# Shaping a nanobody against a Wickerhamomyces thioesterase domain

The target is a thioesterase domain-containing protein from Wickerhamomyces.

Target sequence: MYSIFKYLLYAYLLSSYKSLPLAYYVRFYWQAFKNLILPIYFPSFLDKNSSPFQTKTIHTYNSPFECDIYLHKSNSTYFEELDISRTKLMTLIFQKFFIKYKTESGTWAYVPVANVFTSFKKEIKPYQKYDVKSRILGWDSKWIFILSKFESGQGLHAVSITKYVLKDKRKTIAPVKALEFCGEESRKGVEMVDWFIETGDVEELEI

Starting nanobody, numbered sequentially rather than by an antibody scheme: EVQLVESGGGVVQPGGSLRLSCVASRIGKKIKAMAWYRQTPGNQRDWLATINSKDRIRYADSVKGRFTVSRDNAKNTVYLQMNSLRPEDTALYYCRDLARGYWGQGTLVTVSS

Predicted structure:
């Protein structure tokens, strides 16, 4: 009896490894390290993507510790996965900008979140695998907008739009400065983002 | 990837009409939300109208009642019917795929006597 309970407890904890203490910080800082630090020492780690509109994907699952009492992913736990997905996106798309900014100024630029809009569509069950896909939606003179989708083989689970600003301490950095390293500044979608948020038609946006 | 080709622009007298077409190529998918914009020299592109995948249509106040958007899913084509044209409507007209934000090359509309 106690031996079976002990092994069931171990299996439960192991199956929930992404929800263990500090797991979020490991997952988050691994993205930053892999995409910003490693390329400084090993140029083969430089992302070869030239388009700012490429989609970046994380693959994950719904841990039982993330579930509410109705046995589906708690709404609050979506924001952790969003944060990791958006960090992967920004550190890859703006990789050259962040590295050059650090080299020239001595400090890392960062990307605080001003707003997040999320539309929940379909529940995620315990242990269900899903992807979080993120891409730059558009920008204006100050703000960068990110589209994110939670998707699985069972379809669309959630759609999110994030409003970012580039900063160095208290100084705001215009998005065009980062986009110069991507070679494209011709596409802006800011006015349509507000329209989609207000109408709830964010599903029309393609990941 | 989506490729957008606008057509139907030209010169028309005030009070006249034009119909713009936007042919969208999208591998294995039907067109989703599409929008029309216009741009005058030295200005930003102005939104005119949107038609989504559920045939919901919105118009900018400046063109409401004069412009009509429609689509033909069999041809992957979106239309902008422009009536009662004014000299102020002279601009480069763009269609846009809102699903990924792609722009067409634009078609010029000139309204002058």
């Amino acid at each position: 009896m106690y031996s079976i309970f002990k092994y069931l407890l171990y299996a439960y904890l192991l199956s929930s490894y992404k929800s263990l203490p500090l797991a979020y910080y490991v997952r988050f800082y691994w993205q930053a390290f892999k995409n910003l630090i490693l390329p400084i020492y090993f140029p083969s780690f430089l992302d070869k993507n030239s388009s700012p509109f490429q989609t970046k994907t994380i693959h994950t699952y719904n841990s039982p510790f993330e579930c509410d009492i109705y046995l589906h992913k708690s709404n609050s736990t979506y924001f952790e996965e969003l944060d990791i997905s958006r960090t992967k996106l920004m550190t890859l798309i703006f990789q050259k900008f962040f590295i050059k900014y650090k080299t020239e100024s001595g400090t890392w630029a960062y990307v605080p979140v001003a707003n997040v809009f999320t539309s929940f569509k379909k529940e995620i069950k315990p242990y269900q695998k899903y992807d979080v896909k993120s891409r730059i939606l558009g920008w204006d003179s100050k703000w960068i907008f990110i589209l994110s989708k939670f998707e699985s083989g069972q379809g669309l689970h959630a759609v999110s739009i994030t409003k970012y600003v580039l900063k160095d301490k208290r100084k705001t950095i215009a998005p065009v400065k980062a986009l110069e390293f991507c070679g494209e500044e011709s596409r802006k979608g800011v006015e349509m983002v507000d329209w989609f948020i207000e109408t709830g038609d964010v599903e029309e946006l393609e990941i | 990837e989506v490729q957008l080709v606008e057509s139907g622009g030209g010169v028309v007298q005030p009070g006249g009409s034009l119909r713009l077409s936007c042919v969208a190529s999208r591998i294995g998918k039907k067109i989703k939300a599409m929008a029309w914009y216009r741009q005058t020299p030295g200005n930003q592109r102005d939104w005119l109208a949107t038609i989504n995948s559920k045939d919901r249509i919105r118009y900018a106040d400046s063109v409401k009642g004069r412009f009509t958007v429609s689509r033909d899913n069999a041809k992957n084509t979106v239309y902008l019917q422009m009536n009662s044209l004014r000299p102020e409507d002279t601009a480069l007209y763009y269609c846009r795929d809102l699903a990924r934000g792609y722009w067409g090359q634009g078609t010029l509309v000139t309204v002058s006597s």

Every structure and binding outcome described here is a computational prediction, not a measurement.

## The three CDR loops

The first variant, K29R/R96K, swaps basic residues in the binder's CDR1 and CDR3. Neither has contacts to assign, because the starting design cannot be placed reliably on the target. The modelled interface deteriorates. Placement remains uncertain, so the structure offers no explanation.

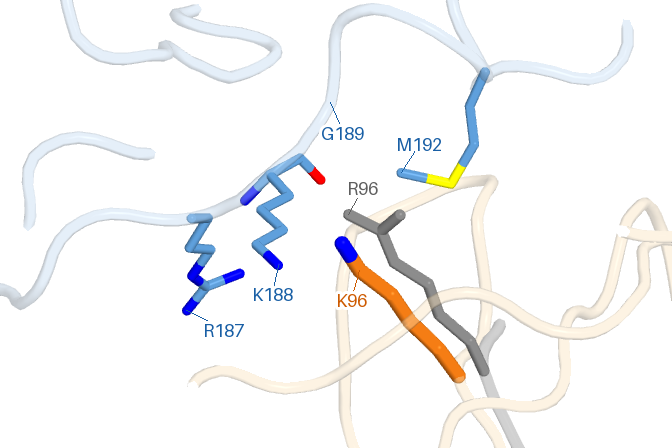
R96K near target Arg187, Lys188 and Met192, with the old side chain in gray, the new one in orange and target residues in blue. The close-ups each come from a single predicted structure, whose polar contacts are dashed; some don't hold up in repeat predictions, and the text doesn't count them.

R26K/N52Y changes CDR1 and CDR2 of the same starting design, again at positions with no defined partners. Here too the modelled interface gets worse. No dependable binding mode emerges, and the cause is unclear.

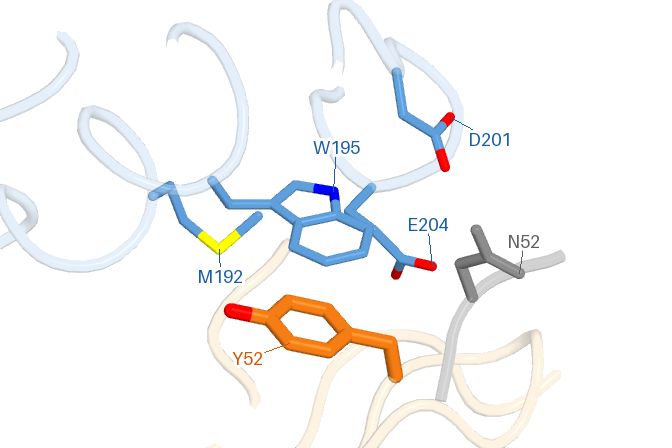
N52Y with target Met192, Trp195, Asp201 and Glu204.

R96Y/A99S/G101Y rewrites three CDR3 residues whose contacts are likewise undefined. The modelled interface improves, and this variant becomes the parent, the design on which further substitutions are made.

The nanobody now has a defined position. Its Ser99 hydrogen-bonds to the backbone of target Glu204 and pairs backbone to backbone with target Glu206. Binder Tyr101 lies against target Arg135, Leu137 and Arg187 and hydrogen-bonds to the Glu206 backbone, while binder Tyr96 only grazes target Arg187. Aromatic packing and backbone hydrogen bonds plausibly anchor the loop together, though no substitution can be credited alone.

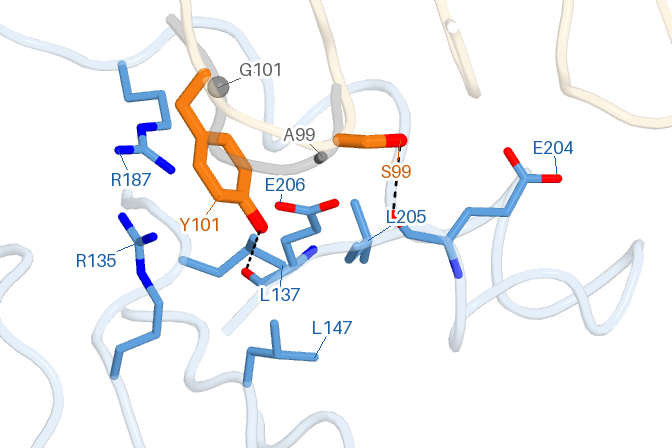
A99S/G101Y among target Arg135, Leu137, Arg187, Glu204 and Glu206.

## The helical face and the neighboring strands

R58K/L98M alters two binder residues facing a target helix. Arg58 touches target Met192 and Trp195 and forms a salt bridge with Asp194, while Leu98 rests on target Phe196. The result is a better modelled interface, and both substitutions carry forward.

Binder Lys58 keeps the packing without the salt bridge, Met98 reaches target Met192 as well as Phe196, and framework Trp47 picks up target Glu191. Flexible methionine may fit this hydrophobic patch better than leucine, although its effect cannot be separated from the lysine's.

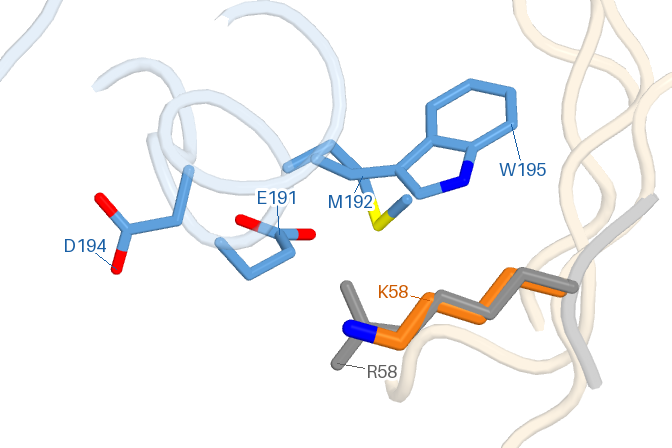
R58K beside target Glu191, Met192, Asp194 and Trp195.

Next comes I57V/K58T/Y101I. In the parent, Ile57 brushes target Trp195, Lys58 lies across target Met192 and Trp195, and Tyr101 links target strand residues Arg135 and Leu137 to the Glu206 backbone. The modelled interface deteriorates sharply, leaving no reliable placement. Isoleucine lacks tyrosine's ring and hydroxyl, and threonine lacks lysine's reach, so either could be responsible.

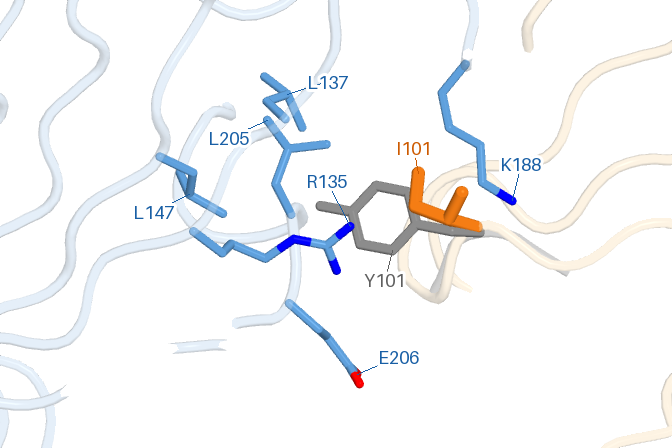
Y101I, overlaid on the parent's pose, with target Arg135, Leu137 and Glu206.

## Around the target's acidic C-terminal stretch

A33R/R56E/S99N involves all three loops. Binder Ala33 touches target Phe196 and bonds through its own backbone to Glu204. Binder Arg56 contacts target Trp195, hydrogen-bonds to the Thr199 backbone and pairs with Asp201, while Ser99 holds the target backbone at Glu204 and Glu206. A large deterioration of the modelled interface follows.

The nanobody shifts, and its Trp47 and Thr50 come away from target Met192. Its Arg33 meets target Trp195 and Phe196 and forms a salt bridge with Asp201, but its Glu56 sits near target Glu198, where repulsion is likely. Binder Asn99 keeps only the backbone pairing with target Glu206. Any of these disturbances could contribute.

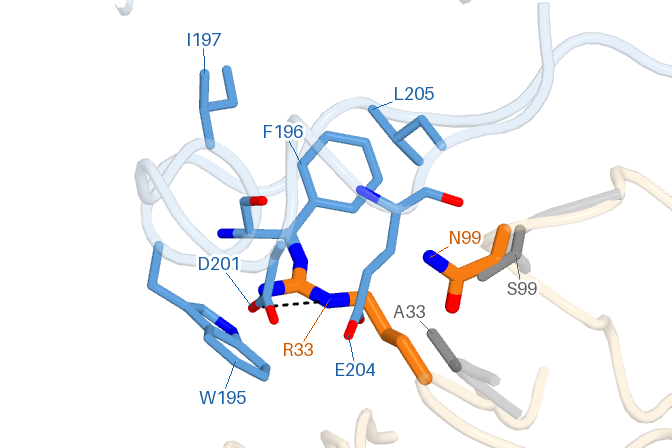
A33R/S99N with target Trp195, Phe196, Asp201 and Glu204.

S99N alone replaces the binder serine that bonds to the backbone of target Glu204 and Glu206. This is enough to make the modelled interface far worse, and the nanobody's position becomes uncertain. Serine's short hydroxyl probably lets the two backbones approach closely in a way that asparagine's larger amide does not support as well.

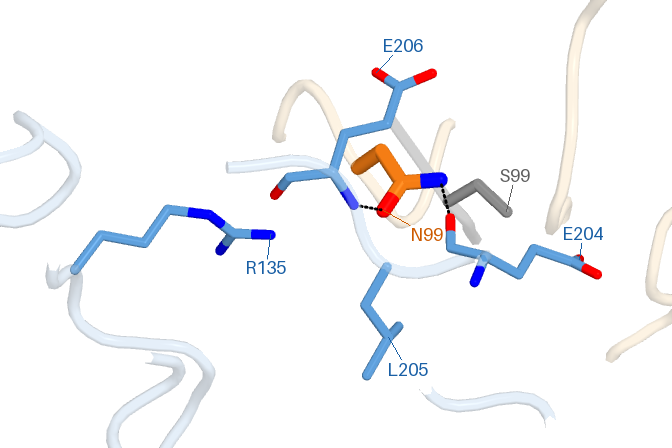
S99N beside target Arg135, Glu204, Leu205 and Glu206.

R56F/I57T replaces binder Arg56, with its links to target Trp195, Thr199 and Asp201, and binder Ile57, which skims Trp195. The modelled interface deteriorates. The new Phe56 retains contact only with target Thr199, and Thr57 stays peripheral. Losing the arginine's polar bonds may matter in this parent, but an awkwardly placed ring or the change at position 57 could also explain the result.

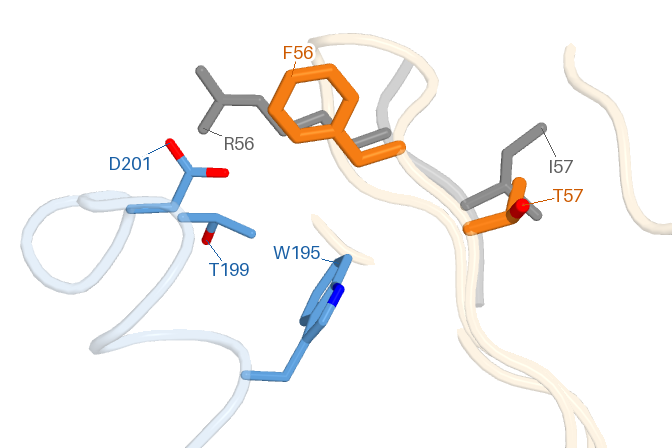
R56F/I57T with target Trp195, Thr199 and Asp201.

K32R/S53R/Y101R puts an arginine in each loop. In the parent, Lys32 forms a salt bridge with target Glu206, Ser53 hydrogen-bonds to target Glu204, and Tyr101 covers target Arg135 and Leu137. The modelled interface suffers badly, and no trustworthy pose remains. Despite the nearby acidic residues, arginine may be too bulky at binder position 53, and at 101 it would bring positive charge toward target Arg135.

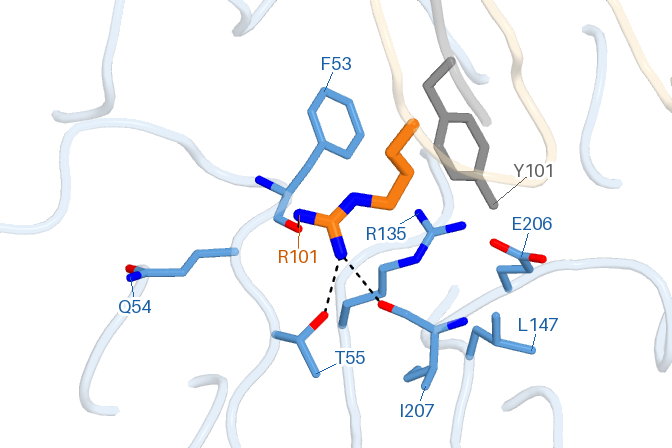
Y101R with target Arg135, Leu147, Glu206 and Ile207.

T50V/S99Y/Y101D changes binder Thr50, which sits against target Met192 and Trp195, along with Ser99 and Tyr101, which bond to the target's C-terminal backbone. Again the modelled interface deteriorates severely. The new contacts cannot be read with confidence, but tyrosine is probably too large for the serine's place, and aspartate cannot supply an aromatic surface.

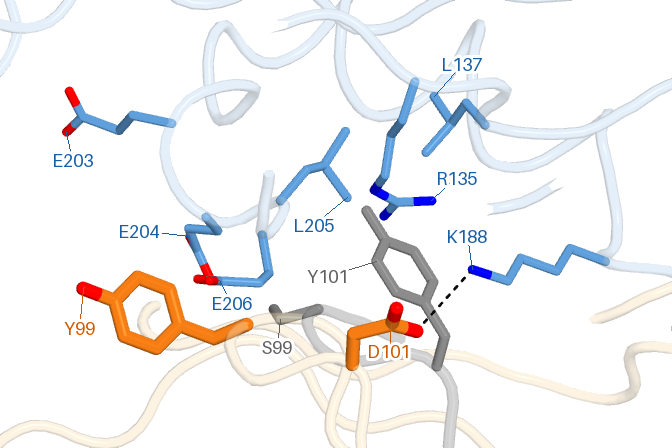
S99Y/Y101D near target Arg135, Leu137, Glu204 and Glu206.

R100K/Y101R alters adjacent CDR3 residues. Arg100 lies along target Glu206 and pairs with its charge, while Tyr101 bonds to that residue's backbone and rests on the target strands. The modelled interface is much poorer, with no settled binding mode. Since lysine preserves the charge at position 100, losing the tyrosine is the likelier cause, though this variant does not isolate it.

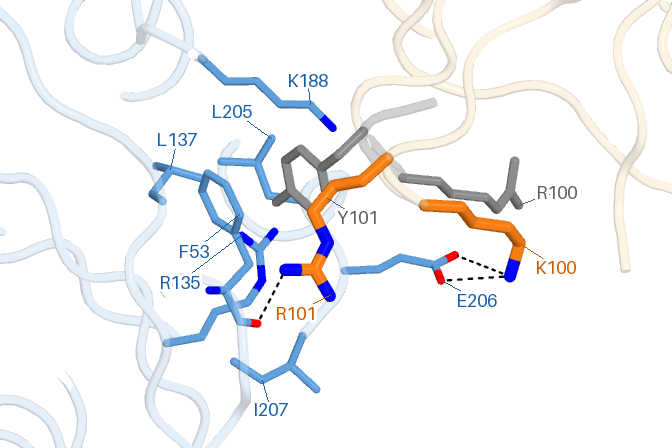
R100K/Y101R with target Arg135, Leu137, Lys188 and Glu206.

## CDR1 and CDR2 along the helix

T50S removes a methyl group from the binder threonine that touches target Met192 and Trp195. The modelled interface is essentially unchanged, and the parent keeps threonine. Binder Ser50 contacts only Trp195. Elsewhere, binder Met98 and Tyr101 gain contact with target Trp195 and Leu205, respectively, while binder Trp47 and Arg56 lose target Glu191 and Trp195. These adjustments appear to cancel out.

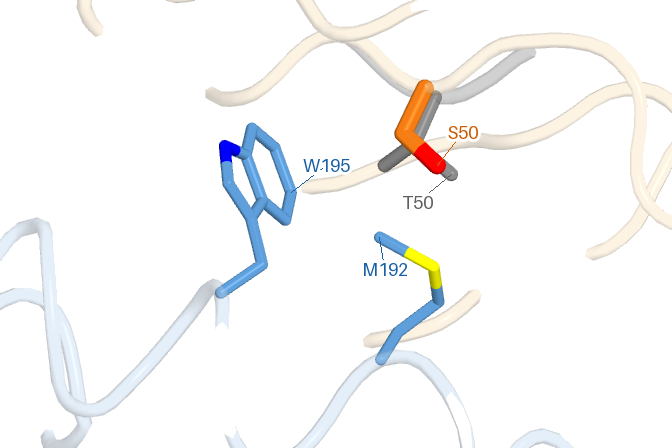
T50S beside target Met192 and Trp195.

A33I enlarges the binder alanine that touches target Phe196 and bonds through its backbone to Glu204. With this substitution the modelled interface improves, giving a new parent.

Ile33 fits against target Phe196, Asp201 and Glu204, suggesting that a branched hydrophobic side chain fills space alanine leaves open. The effects spread: binder Asn52 meets target Asp201, while binder Tyr37 touches target Lys188 and Tyr96 hydrogen-bonds to its backbone. These gains apparently outweigh losing the backbone bonds from binder positions 33 and 53 to target Glu204, the salt bridge from binder Lys54 to Asp201, and the contact from binder Trp47 to target Glu191.

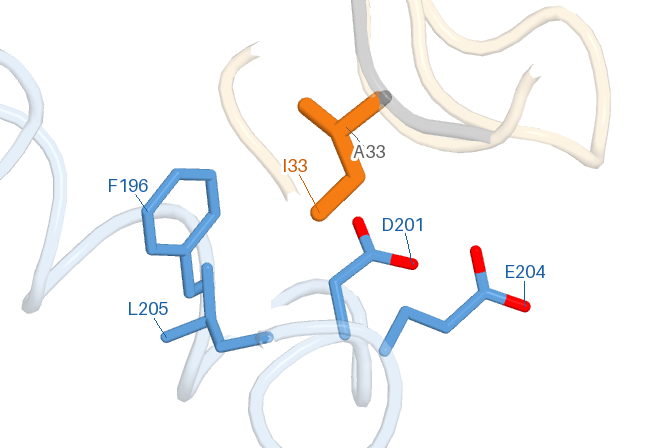
A33I among target Phe196, Asp201, Glu204 and Leu205.

R56S shortens a binder arginine that, in this parent, only grazes target Trp195 and Thr199. The modelled interface holds about level, and Arg56 stays. Serine keeps a faint contact with Trp195. By now the arginine seems to have little to lose, which shows how a position's value can depend on the rest of the design.

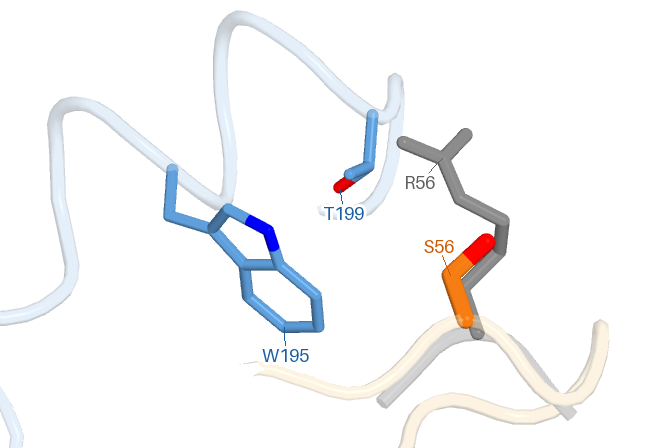
R56S with target Trp195 and Thr199.

## The target loops at Lys188 and Glu206

Y96R/Y101G restores two starting residues. The parent's Tyr96 lies against target Lys188 and bonds to its backbone, while Tyr101 spans target Arg135, Leu137 and Arg187 and bonds to the Glu206 backbone. The modelled interface deteriorates steeply.

Binder Arg96 keeps the hydrogen bond without the packing, and Gly101 scarcely reaches target Arg187. Binder Arg26 replaces Lys32 as a salt-bridge partner of target Glu206, and binder Arg100 ends up near the like charge of target Arg135. Removing both rings probably deprives CDR3 of the surfaces that seat it.

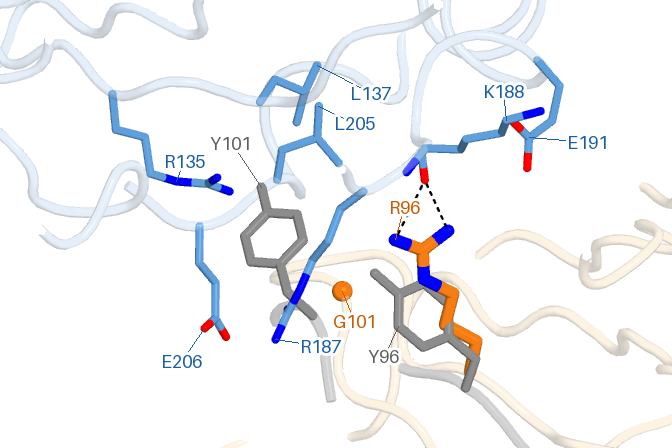
Y96R/Y101G with target Arg135, Leu137, Arg187, Lys188 and Glu206.

S53T/Y101G pairs the same removal of binder Tyr101 from the target strands with a change to Ser53, which hydrogen-bonds to target Glu204. This also leaves the modelled interface far worse. Binder Thr53 touches Glu204 without that bond, and Gly101 makes only a backbone hydrogen bond to target Arg187. Although binder Tyr96 is still present, it loses its hold on target Lys188, suggesting that Tyr101 helps position the rest of the loop.

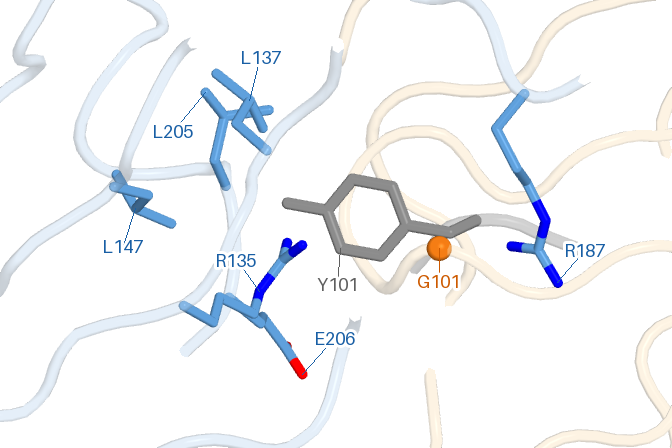
Y101G near target Arg135, Leu137, Arg187 and Glu206.

K32L/Y96F removes a charge and a hydroxyl from the binder. Lys32 touches target Glu204 and forms a salt bridge with Glu206, and Tyr96 both rests on and bonds to target Lys188. The modelled interface worsens greatly. Binder Leu32 hardly reaches Glu204, and Phe96 finds no consistent partner. The polar tips seem to hold these side chains against the target, though their separate contributions are unknown.

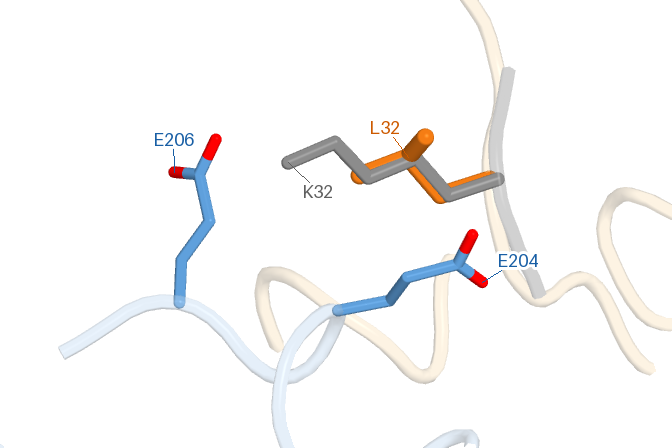
K32L beside target Glu204 and Glu206.

## The interface as a whole

The best design is the parent carrying A33I/R58K/R96Y/L98M/A99S/G101Y. Its modelled interface is far better than the starting design's and is predicted with confidence.

Final sequence: EVQLVESGGGVVQPGGSLRLSCVASRIGKKIKIMAWYRQTPGNQRDWLATINSKDRIKYADSVKGRFTVSRDNAKNTVYLQMNSLRPEDTALYYCYDMSRYYWGQGTLVTVSS

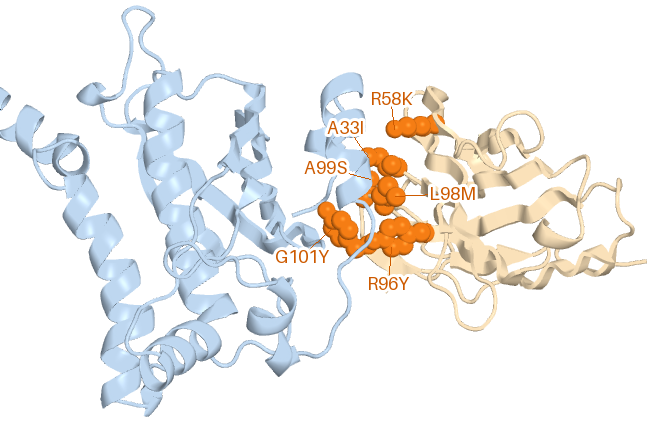
The final complex, with the target in pale blue, the binder in pale orange and side chains that differ from the start as orange spheres.

The predictions favor a CDR3 that combines packing with hydrogen bonds to the target backbone. That means a small serine at binder position 99 beside target Glu204 and Glu206, tyrosine at 101 over target Arg135, Leu137 and Arg187, and tyrosine at 96 against target Lys188, which framework Tyr37 and Trp103 also touch.

On the target's Met192, Trp195 and Phe196 patch, they favor nonpolar contact from binder Ile33 and Met98, supported by Trp47, Thr50 and the long chain of Lys58. The target's acidic Asp201, Glu204 and Glu206 suit compact hydrogen-bonding residues at binder positions 52 and 53 and positive charges at 32 and 100. Serine is tolerated at binder position 50 and, with Ile33 in place, at 56.

The predictions argue against enlarging binder Ser99 or replacing Tyr101, although the tyrosine is only ever replaced alongside other substitutions. Combined substitutions also caution against negative charge at binder position 56, extra bulk at 53, and stripping the polar groups from 32 and 96.